Side-chain replacements in a nanobody against a nucleoside 2-deoxyribosyltransferase

The surface covered by the binder consists of largely nonpolar strand residues, a neighbouring helix and the adjoining loops. It belongs to the nucleoside 2-deoxyribosyltransferase of Candidatus Dojkabacteria, and the sequence used may represent only one domain. The binder is a 125-residue nanobody that makes contact mainly through its third complementarity-determining region (CDR3). Every structure and binding outcome here is computed, and none is measured.

Target sequence: MKIYFAHSTAFDYQEEYYNPIHSASWSKDFELVFPHEHNAGLYDSQGEMRSFDLVVAEVSYPSTGLGIELGWANSIGIPILCIYKKRH

Starting nanobody: QVQLVESGGGSVQAGGSLRLSCAASGYTSSVDAYGWFRQAPGKEREGVAALLTDSGSTYYADSVKGRFTVSLDNAKNTVYLQMNSLKPEDTALYYCAATTYGSEFPLALPLYLYWGQGTQVTVSA

The two are predicted to dock like this:
């Protein structure tokens, strides 16, 4: 199972999103795709979207780029799990 | 950062009961949900029960509804899973989990970012 972790760049996603996911005990059971930091350079999420089994999207901080990625996932039927901070 | 430590696992015969405990520490005021998950040998980890801290609402996997009850003691920062009418198929490593996020799917595995080490439950026929 290959999981793409979508998010805006408007927050400290390394500390608040990537690091806790890497420490979660379930993370070793899946192939995890992070668009920044672990795969230096630009990630081509549009070209790779069909390869994902699930998109987990941190949607607390609106962005045009995030909206476009979720549009692509939805258009080809990739399941999306949205997660959000209840304050902000 | 939230730390979780499970206890109360053990062996029991089918039809029996066990109560699991999960002591939460650290930034527990930021927790939006606690969950219980389980993983049997050769199977995927699955959501069993969840509790939302703001409303007290609970959610259960269909396989455990009516038999398992999740609860929270805020004074002790301790989450419980009462397991009644246990079956051999309930045999698994049980994990306590926490998240600081909301979602429409409170039993979804990737929602939960903070995890305990697990406690073994074995139900013999």
């Amino acid at each position: 199972m290959k999981i793409y972790f979508a998010h805006s760049t408007a927050f400290d996603y390394q500390e608040e999103y990537y690091n806790p996911i890497h420490s979660a005990s379930w993370s070793k059971d899946f192939e995890l795709v992070f668009p920044h930091e672990h795969n230096a350079g630009l990630y081509d999420s549009q070209g790779e979207m069909r390869s994902f089994d699930l998109v987990v999207a941190e949607v607390s901080y609106p962005s045009t780029g995030l909206g476009i990625e979720l549009g692509w996932a939805n258009s080809i039927g990739i399941p999306i799990l949205c997660i959000y901070k209840k304050r902000h | 950062q939230v730390q979780l430590v499970e206890s109360g696992g053990g062996s029991v015969q089918a039809g029996g009961s066990l109560r699991l405990s999960c002591a939460a520490s650290g930034y527990t005021s930021s927790v939006d949900a606690y969950g219980w998950f389980r993983q049997a040998p050769g199977k995927e980890r699955e959501g069993v029960a969840a509790l939302l801290t703001d409303s007290g609402s609970t959610y259960y996997a269909d396989s455990v509804k009516g038999r398992f009850t999740v609860s929270l003691d805020n004074a002790k920062n301790t989450v419980y899973l009462q397991m009644n009418s246990l079956k051999p198929e309930d045999t698994a490593l049980y994990y306590c989990a926490a998240t600081t996020y909301g979602s429409e799917f409170p039993l979804a595995l990737p929602l939960y970012l903070y995890w305990g080490q697990g406690t073994q439950v074995t139900v013999s026929a």

Residues are numbered sequentially along each chain, not by an antibody scheme. Replacements are always in the binder, and each design is compared with the parent sequence, meaning the best one up to that point.

Design 1. Y112M replaces a CDR3 tyrosine whose backbone hydrogen-bonds to target Trp26. When this replacement is modelled, the complex is destabilized. Met112 only grazes Trp26, the hydrogen bond is gone, and framework Arg45 stops packing against target Ser25. Since the lost bond involves the main chain, the aromatic ring may act indirectly by holding the loop in position.

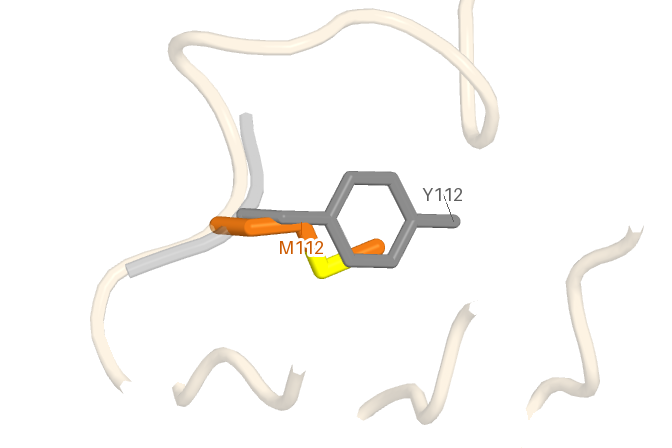
Y112M, with no target residue near enough to draw; close-ups show old side chains in gray, new ones in orange and target residues in blue. Here and below, any dashes link polar atoms that lie close in one sampled model; some don't hold up in repeat predictions, and the text doesn't count them.

Design 2. G102D and L111I both fall in CDR3, where Gly102 shares a main-chain hydrogen bond with target Tyr84 and Leu111 rests on target Ile83. One would expect this variant to bind more weakly than the parent sequence. Asp102 keeps the bond and packs against Tyr84 and Lys86, while Ile111 adds target Leu81. However, binder Leu109 loses target Phe30, and binder Pro110 loses target Trp26. A shift of the loop away from these aromatic residues may outweigh the gains, though neither replacement is tested alone.

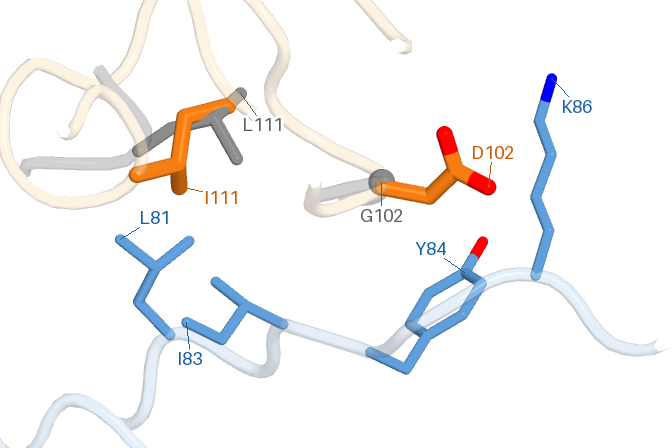
G102D and L111I with target Leu81, Ile83, Tyr84 and Lys86.

Design 3. D32M changes a CDR1 residue lying against target Lys86, and S103R changes a CDR3 serine that hydrogen-bonds to the backbone of target Cys82. The variant is predicted to behave as a severely compromised binder. No reliable bound arrangement emerges, so new contacts cannot be assigned. Arginine may be too long for the serine's place beside the strand, or removing a negative charge near Lys86 may be costly.

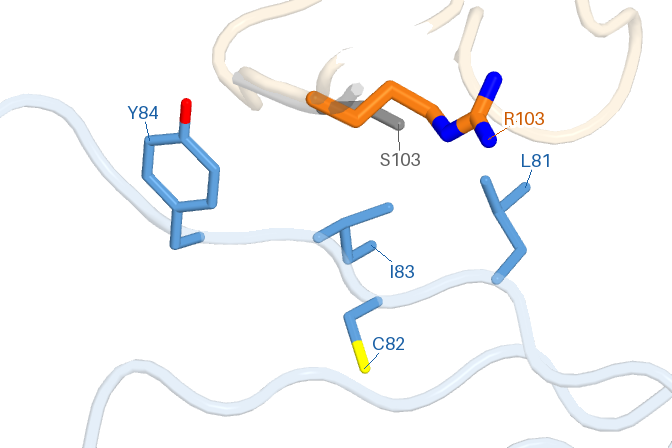
S103R with target Leu81, Cys82, Ile83 and Tyr84.

Design 4. G102V and P110L alter the glycine bonded to target Tyr84 and a CDR3 proline that sits on target Trp26, Val56 and Leu81. Put simply, the pair is predicted to make the binder stick more tightly. Val102 preserves the main-chain bond and packs against Tyr84 and Lys86. Leu110 gives up Leu81 but extends to Ile3, Phe30 and Leu54, and binder Tyr101 gains a hydrogen bond to the backbone of target Glu16. Fuller occupation of a hydrophobic pocket is a plausible reason, although the two contributions are not separated. Both replacements enter the parent sequence.

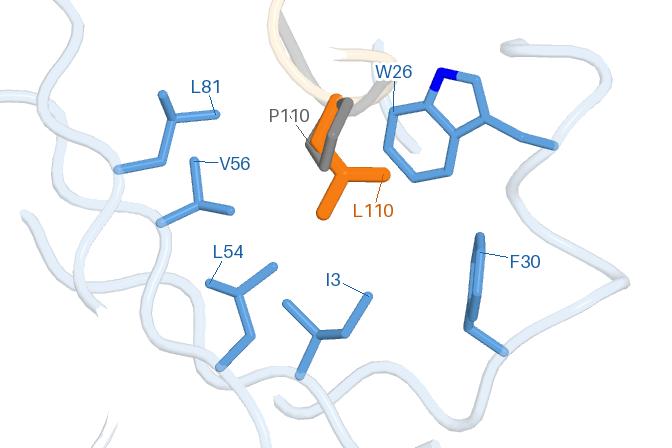
P110L with target Ile3, Trp26, Phe30, Leu54, Val56 and Leu81.

Design 5. S29K and T100Q involve Ser29 in CDR1 and Thr100 in CDR3, which only brush target Arg87 and Lys85, respectively. Carrying both, the modelled complex appears about as stable as that of the parent sequence. Lys29 finds no lasting partner. Gln100 hydrogen-bonds to the backbone of target Glu16, but binder Tyr101 loses its own bond there, so the exchange probably cancels out. Neither replacement is kept.

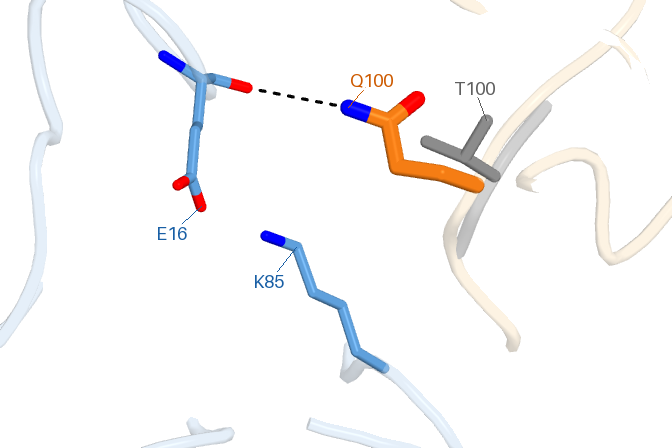
T100Q with target Glu16 and Lys85.

Design 6. Y101F and S103D each remove a CDR3 hydroxyl. Tyr101 bonds to the backbone of target Glu16 and packs against Glu58, Ile83, Tyr84 and Lys85, while Ser103 bonds to the backbone of Cys82. Once both are introduced, the nanobody becomes a much weaker binder in the prediction. Phe101 retains the packing and adds target Tyr17, but both hydrogen bonds disappear. Asp103 lies against target Leu81, which binder Phe105 no longer touches. The lost bonds and a charge on a nonpolar surface could each contribute.

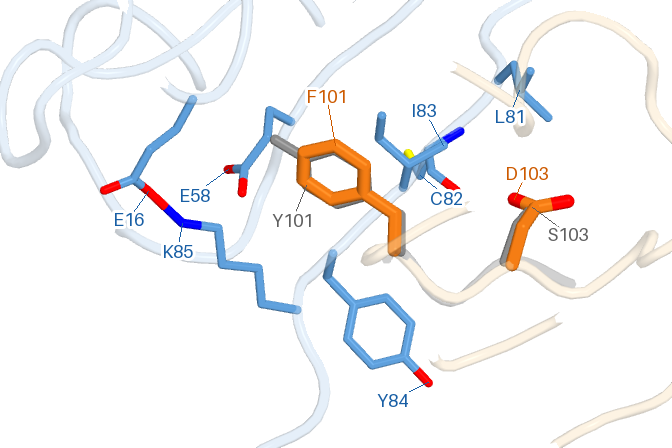
Y101F and S103D with target Glu16, Glu58, Leu81, Cys82, Ile83, Tyr84 and Lys85.

Design 7. L113M and Y114F lie at the end of CDR3, facing the target helix, where Leu113 touches Pro20 and Ile21 and Tyr114 touches Pro20. When the pair is modelled, the complex is stabilized. Met113 holds both helix contacts and also reaches target Trp26, whereas Phe114 makes no persistent contact. The flexible methionine may fit this surface better, but an indirect effect of Phe114 cannot be excluded. Both pass into the parent sequence.

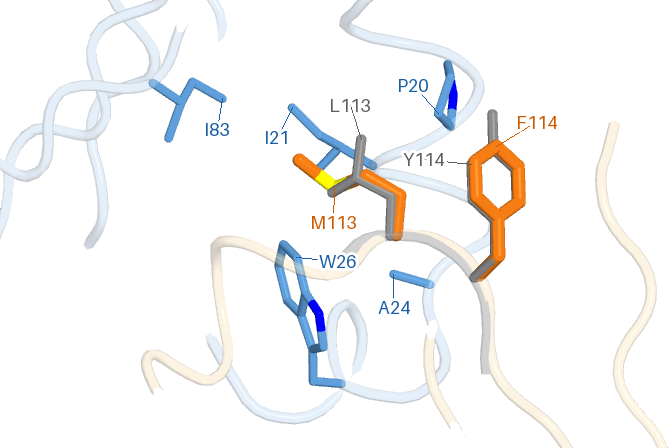
L113M and Y114F with target Pro20, Ile21, Ala24, Trp26 and Ile83.

Design 8. M113I replaces the methionine that spans target Pro20, Ile21 and Trp26. One would expect this variant to bind far more weakly than the parent sequence. Ile113 retains only Pro20. Isoleucine is hydrophobic too, but it branches next to the backbone, which probably denies it the reach toward Ile21 that both leucine and methionine achieve.

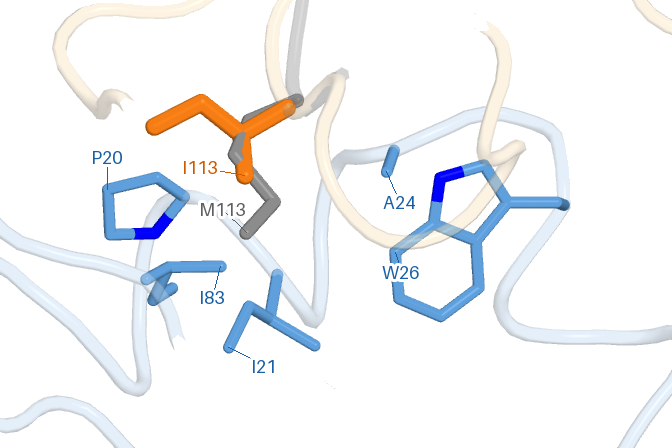
M113I with target Pro20, Ile21, Ala24, Trp26 and Ile83.

Design 9. T100S removes a methyl group from a residue in marginal contact with target Lys85. The variant behaves in the model as a binder roughly equivalent to the parent sequence. Ser100 merely skims Tyr84 and Lys85, suggesting that the methyl contributes little. Thr100 stays.

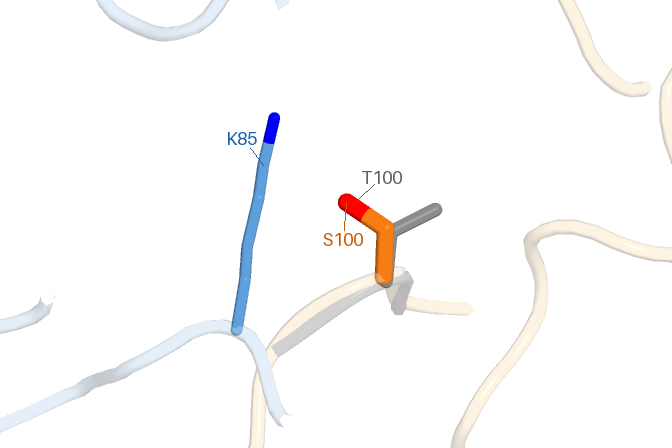
T100S with target Lys85.

Design 10. V102A shortens the residue that shares a main-chain bond with target Tyr84 and packs against Tyr84 and Lys86. Put simply, the binder is expected to stick about as well as before. Ala102 keeps all these interactions, so the extra bulk of valine seems dispensable. The parent sequence is unchanged.

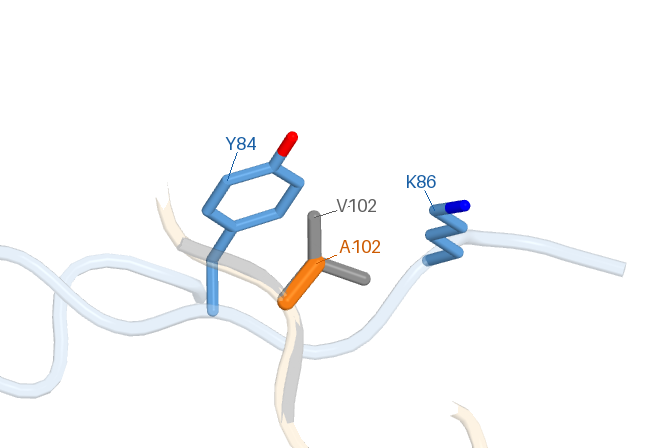
V102A with target Tyr84 and Lys86.

Design 11. L109I and L110F are neighbours in CDR3. Leu109 packs on target Trp26 and Phe30 and now also bonds to Trp26 through its backbone, while Leu110 contacts Ile3, Trp26, Phe30 and Val56. With both replacements, the computed complex appears about as stable as that of the parent sequence. Phe110 adds target Met1, Leu54 and Leu81, but Ile109 loses Phe30 and binder Met113 loses Trp26. Gains and losses may offset each other, and neither replacement is retained.

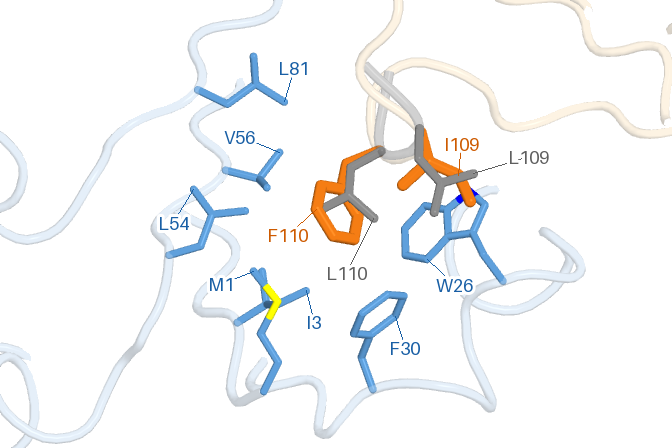
L109I and L110F with target Met1, Ile3, Trp26, Phe30, Leu54, Val56 and Leu81.

Design 12. L110Y and M113G change the pocket leucine and the methionine on target Pro20, Ile21 and Trp26. Once they are introduced, the predicted binding becomes much weaker. Tyr110 keeps the leucine's contacts and adds target Leu54 and Leu81, but Gly113 scarcely meets Pro20 and Ala24, and binder Tyr101 loses its bond to target Glu16. In view of design 8, the missing side chain at 113 is the likelier cause, although a hydroxyl in the pocket could also be unfavorable.

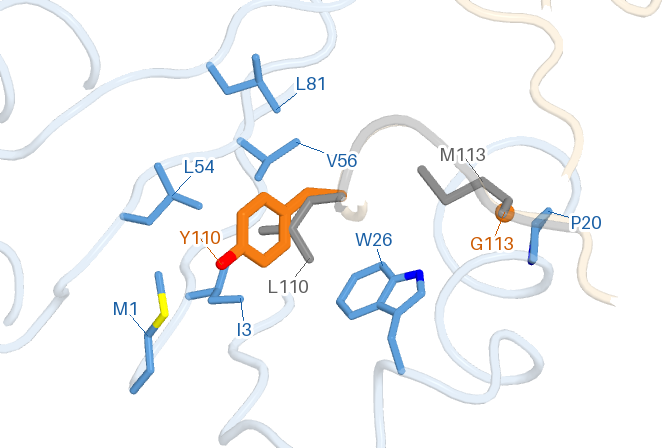
L110Y and M113G with target Met1, Ile3, Pro20, Trp26, Leu54, Val56 and Leu81.

Design 13. V102T and L110H put polar groups in place of the valine beside target Tyr84 and Lys86 and the leucine in the pocket. When they are modelled, the complex is essentially unaffected. Thr102 reproduces the valine's contacts, and His110 trades target Val56 for Leu54. The pocket seems to tolerate a moderately polar ring. Neither replacement is adopted.

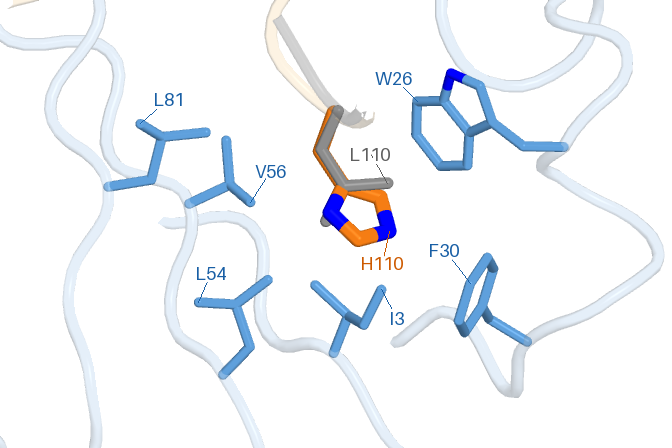
L110H with target Ile3, Trp26, Phe30, Leu54, Val56 and Leu81.

Design 14. T100V and L111Y replace the threonine near target Lys85 and the leucine on target Ile83. One would expect far weaker binding than with the parent sequence. Val100 remains peripheral, and Tyr111 touches both Leu81 and Ile83. Meanwhile binder Ser103 loses its bond to target Cys82, Ala108 loses target Leu81, and Leu110 loses target Val56. The larger tyrosine may push the loop off the strand, though its effect is not isolated.

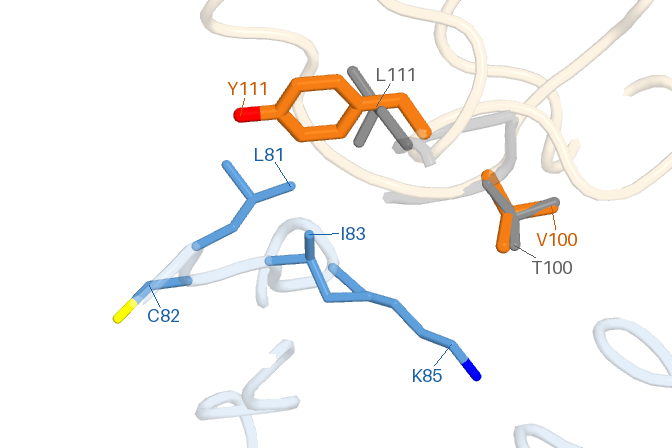
T100V and L111Y with target Leu81, Cys82, Ile83 and Lys85.

Design 15. L110W replaces the leucine in contact with target Ile3, Trp26, Phe30 and Val56. The variant behaves as an improved binder in the prediction. Trp110 keeps these partners and adds Met1, Leu54 and Leu81, while binder Met113 releases Trp26. Phenylalanine reaches the same residues in design 11 without a net gain, so either the larger indole fills the pocket better or L109I masks a benefit there. Trp110 joins the parent sequence.

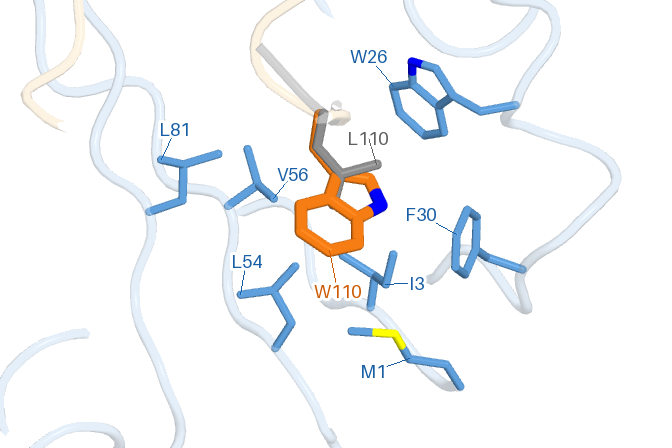
L110W with target Met1, Ile3, Trp26, Phe30, Leu54, Val56 and Leu81.

Design 16. Y112W exchanges the tyrosine whose backbone bonds to target Trp26. Put simply, the binder is predicted to stick much as before. Trp112 preserves the bond, unlike methionine in design 1, consistent with an aromatic side chain supporting the loop. Tyr112 stays.

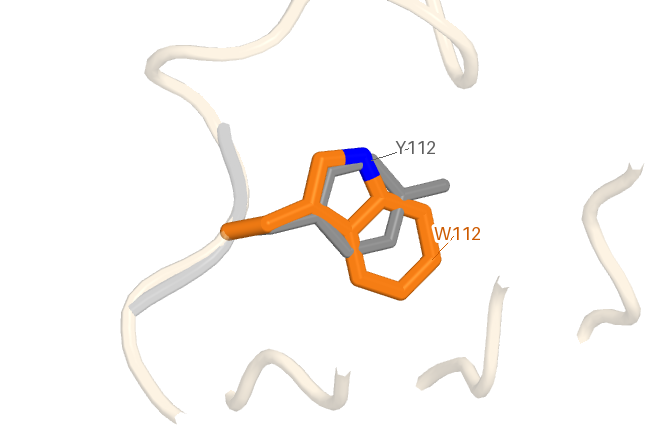
Y112W, with no target residue near enough to draw.

Design 15 is the best overall. It differs from the starting nanobody by G102V, P110W, L113M and Y114F, and it is predicted to bind far better, with a confidently modelled interface.

Final nanobody: QVQLVESGGGSVQAGGSLRLSCAASGYTSSVDAYGWFRQAPGKEREGVAALLTDSGSTYYADSVKGRFTVSLDNAKNTVYLQMNSLKPEDTALYYCAATTYVSEFPLALWLYMFWGQGTQVTVSA

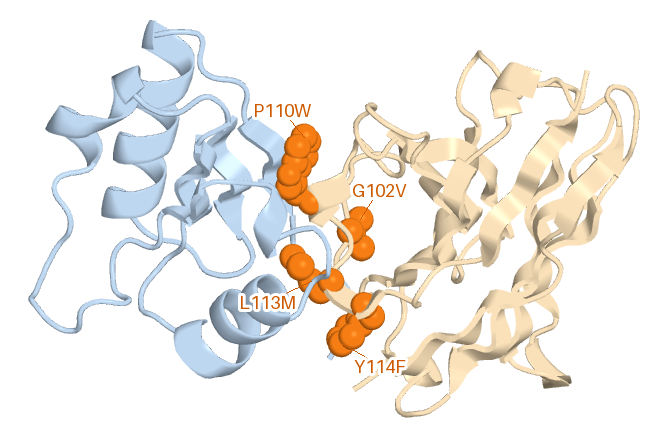
The whole final complex, with the target in pale blue, the binder in pale orange and side chains that differ from the start as orange spheres.

The predictions favor a CDR3 that fills the target's hydrophobic pocket while staying hydrogen-bonded along its strand. Binder position 110 is best served by tryptophan, which spans target Met1, Ile3, Trp26, Phe30, Leu54, Val56 and Leu81. Position 113 suits methionine, a nonpolar side chain that reaches both Pro20 and Ile21 on the target helix. Position 112 appears to need an aromatic residue to maintain its backbone bond to target Trp26.

Along the strand and the following loop, the models favor keeping binder Ser103 against target Cys82, Leu111 on Ile83, and Tyr101 across Glu58, Ile83, Tyr84 and Lys85. Position 102 accepts small uncharged side chains that preserve the main-chain bond to target Tyr84, and binder Asp54 retains its salt bridge with target Lys86. Positions 29 and 100 offer no evident gain.

The predictions argue against isoleucine at 113 and methionine at 112. On the weaker evidence of paired replacements, they also disfavor glycine at 113, a charge at 103, and isoleucine or tyrosine at 111. Added contacts tend not to help when they come at the expense of the loop's existing anchors.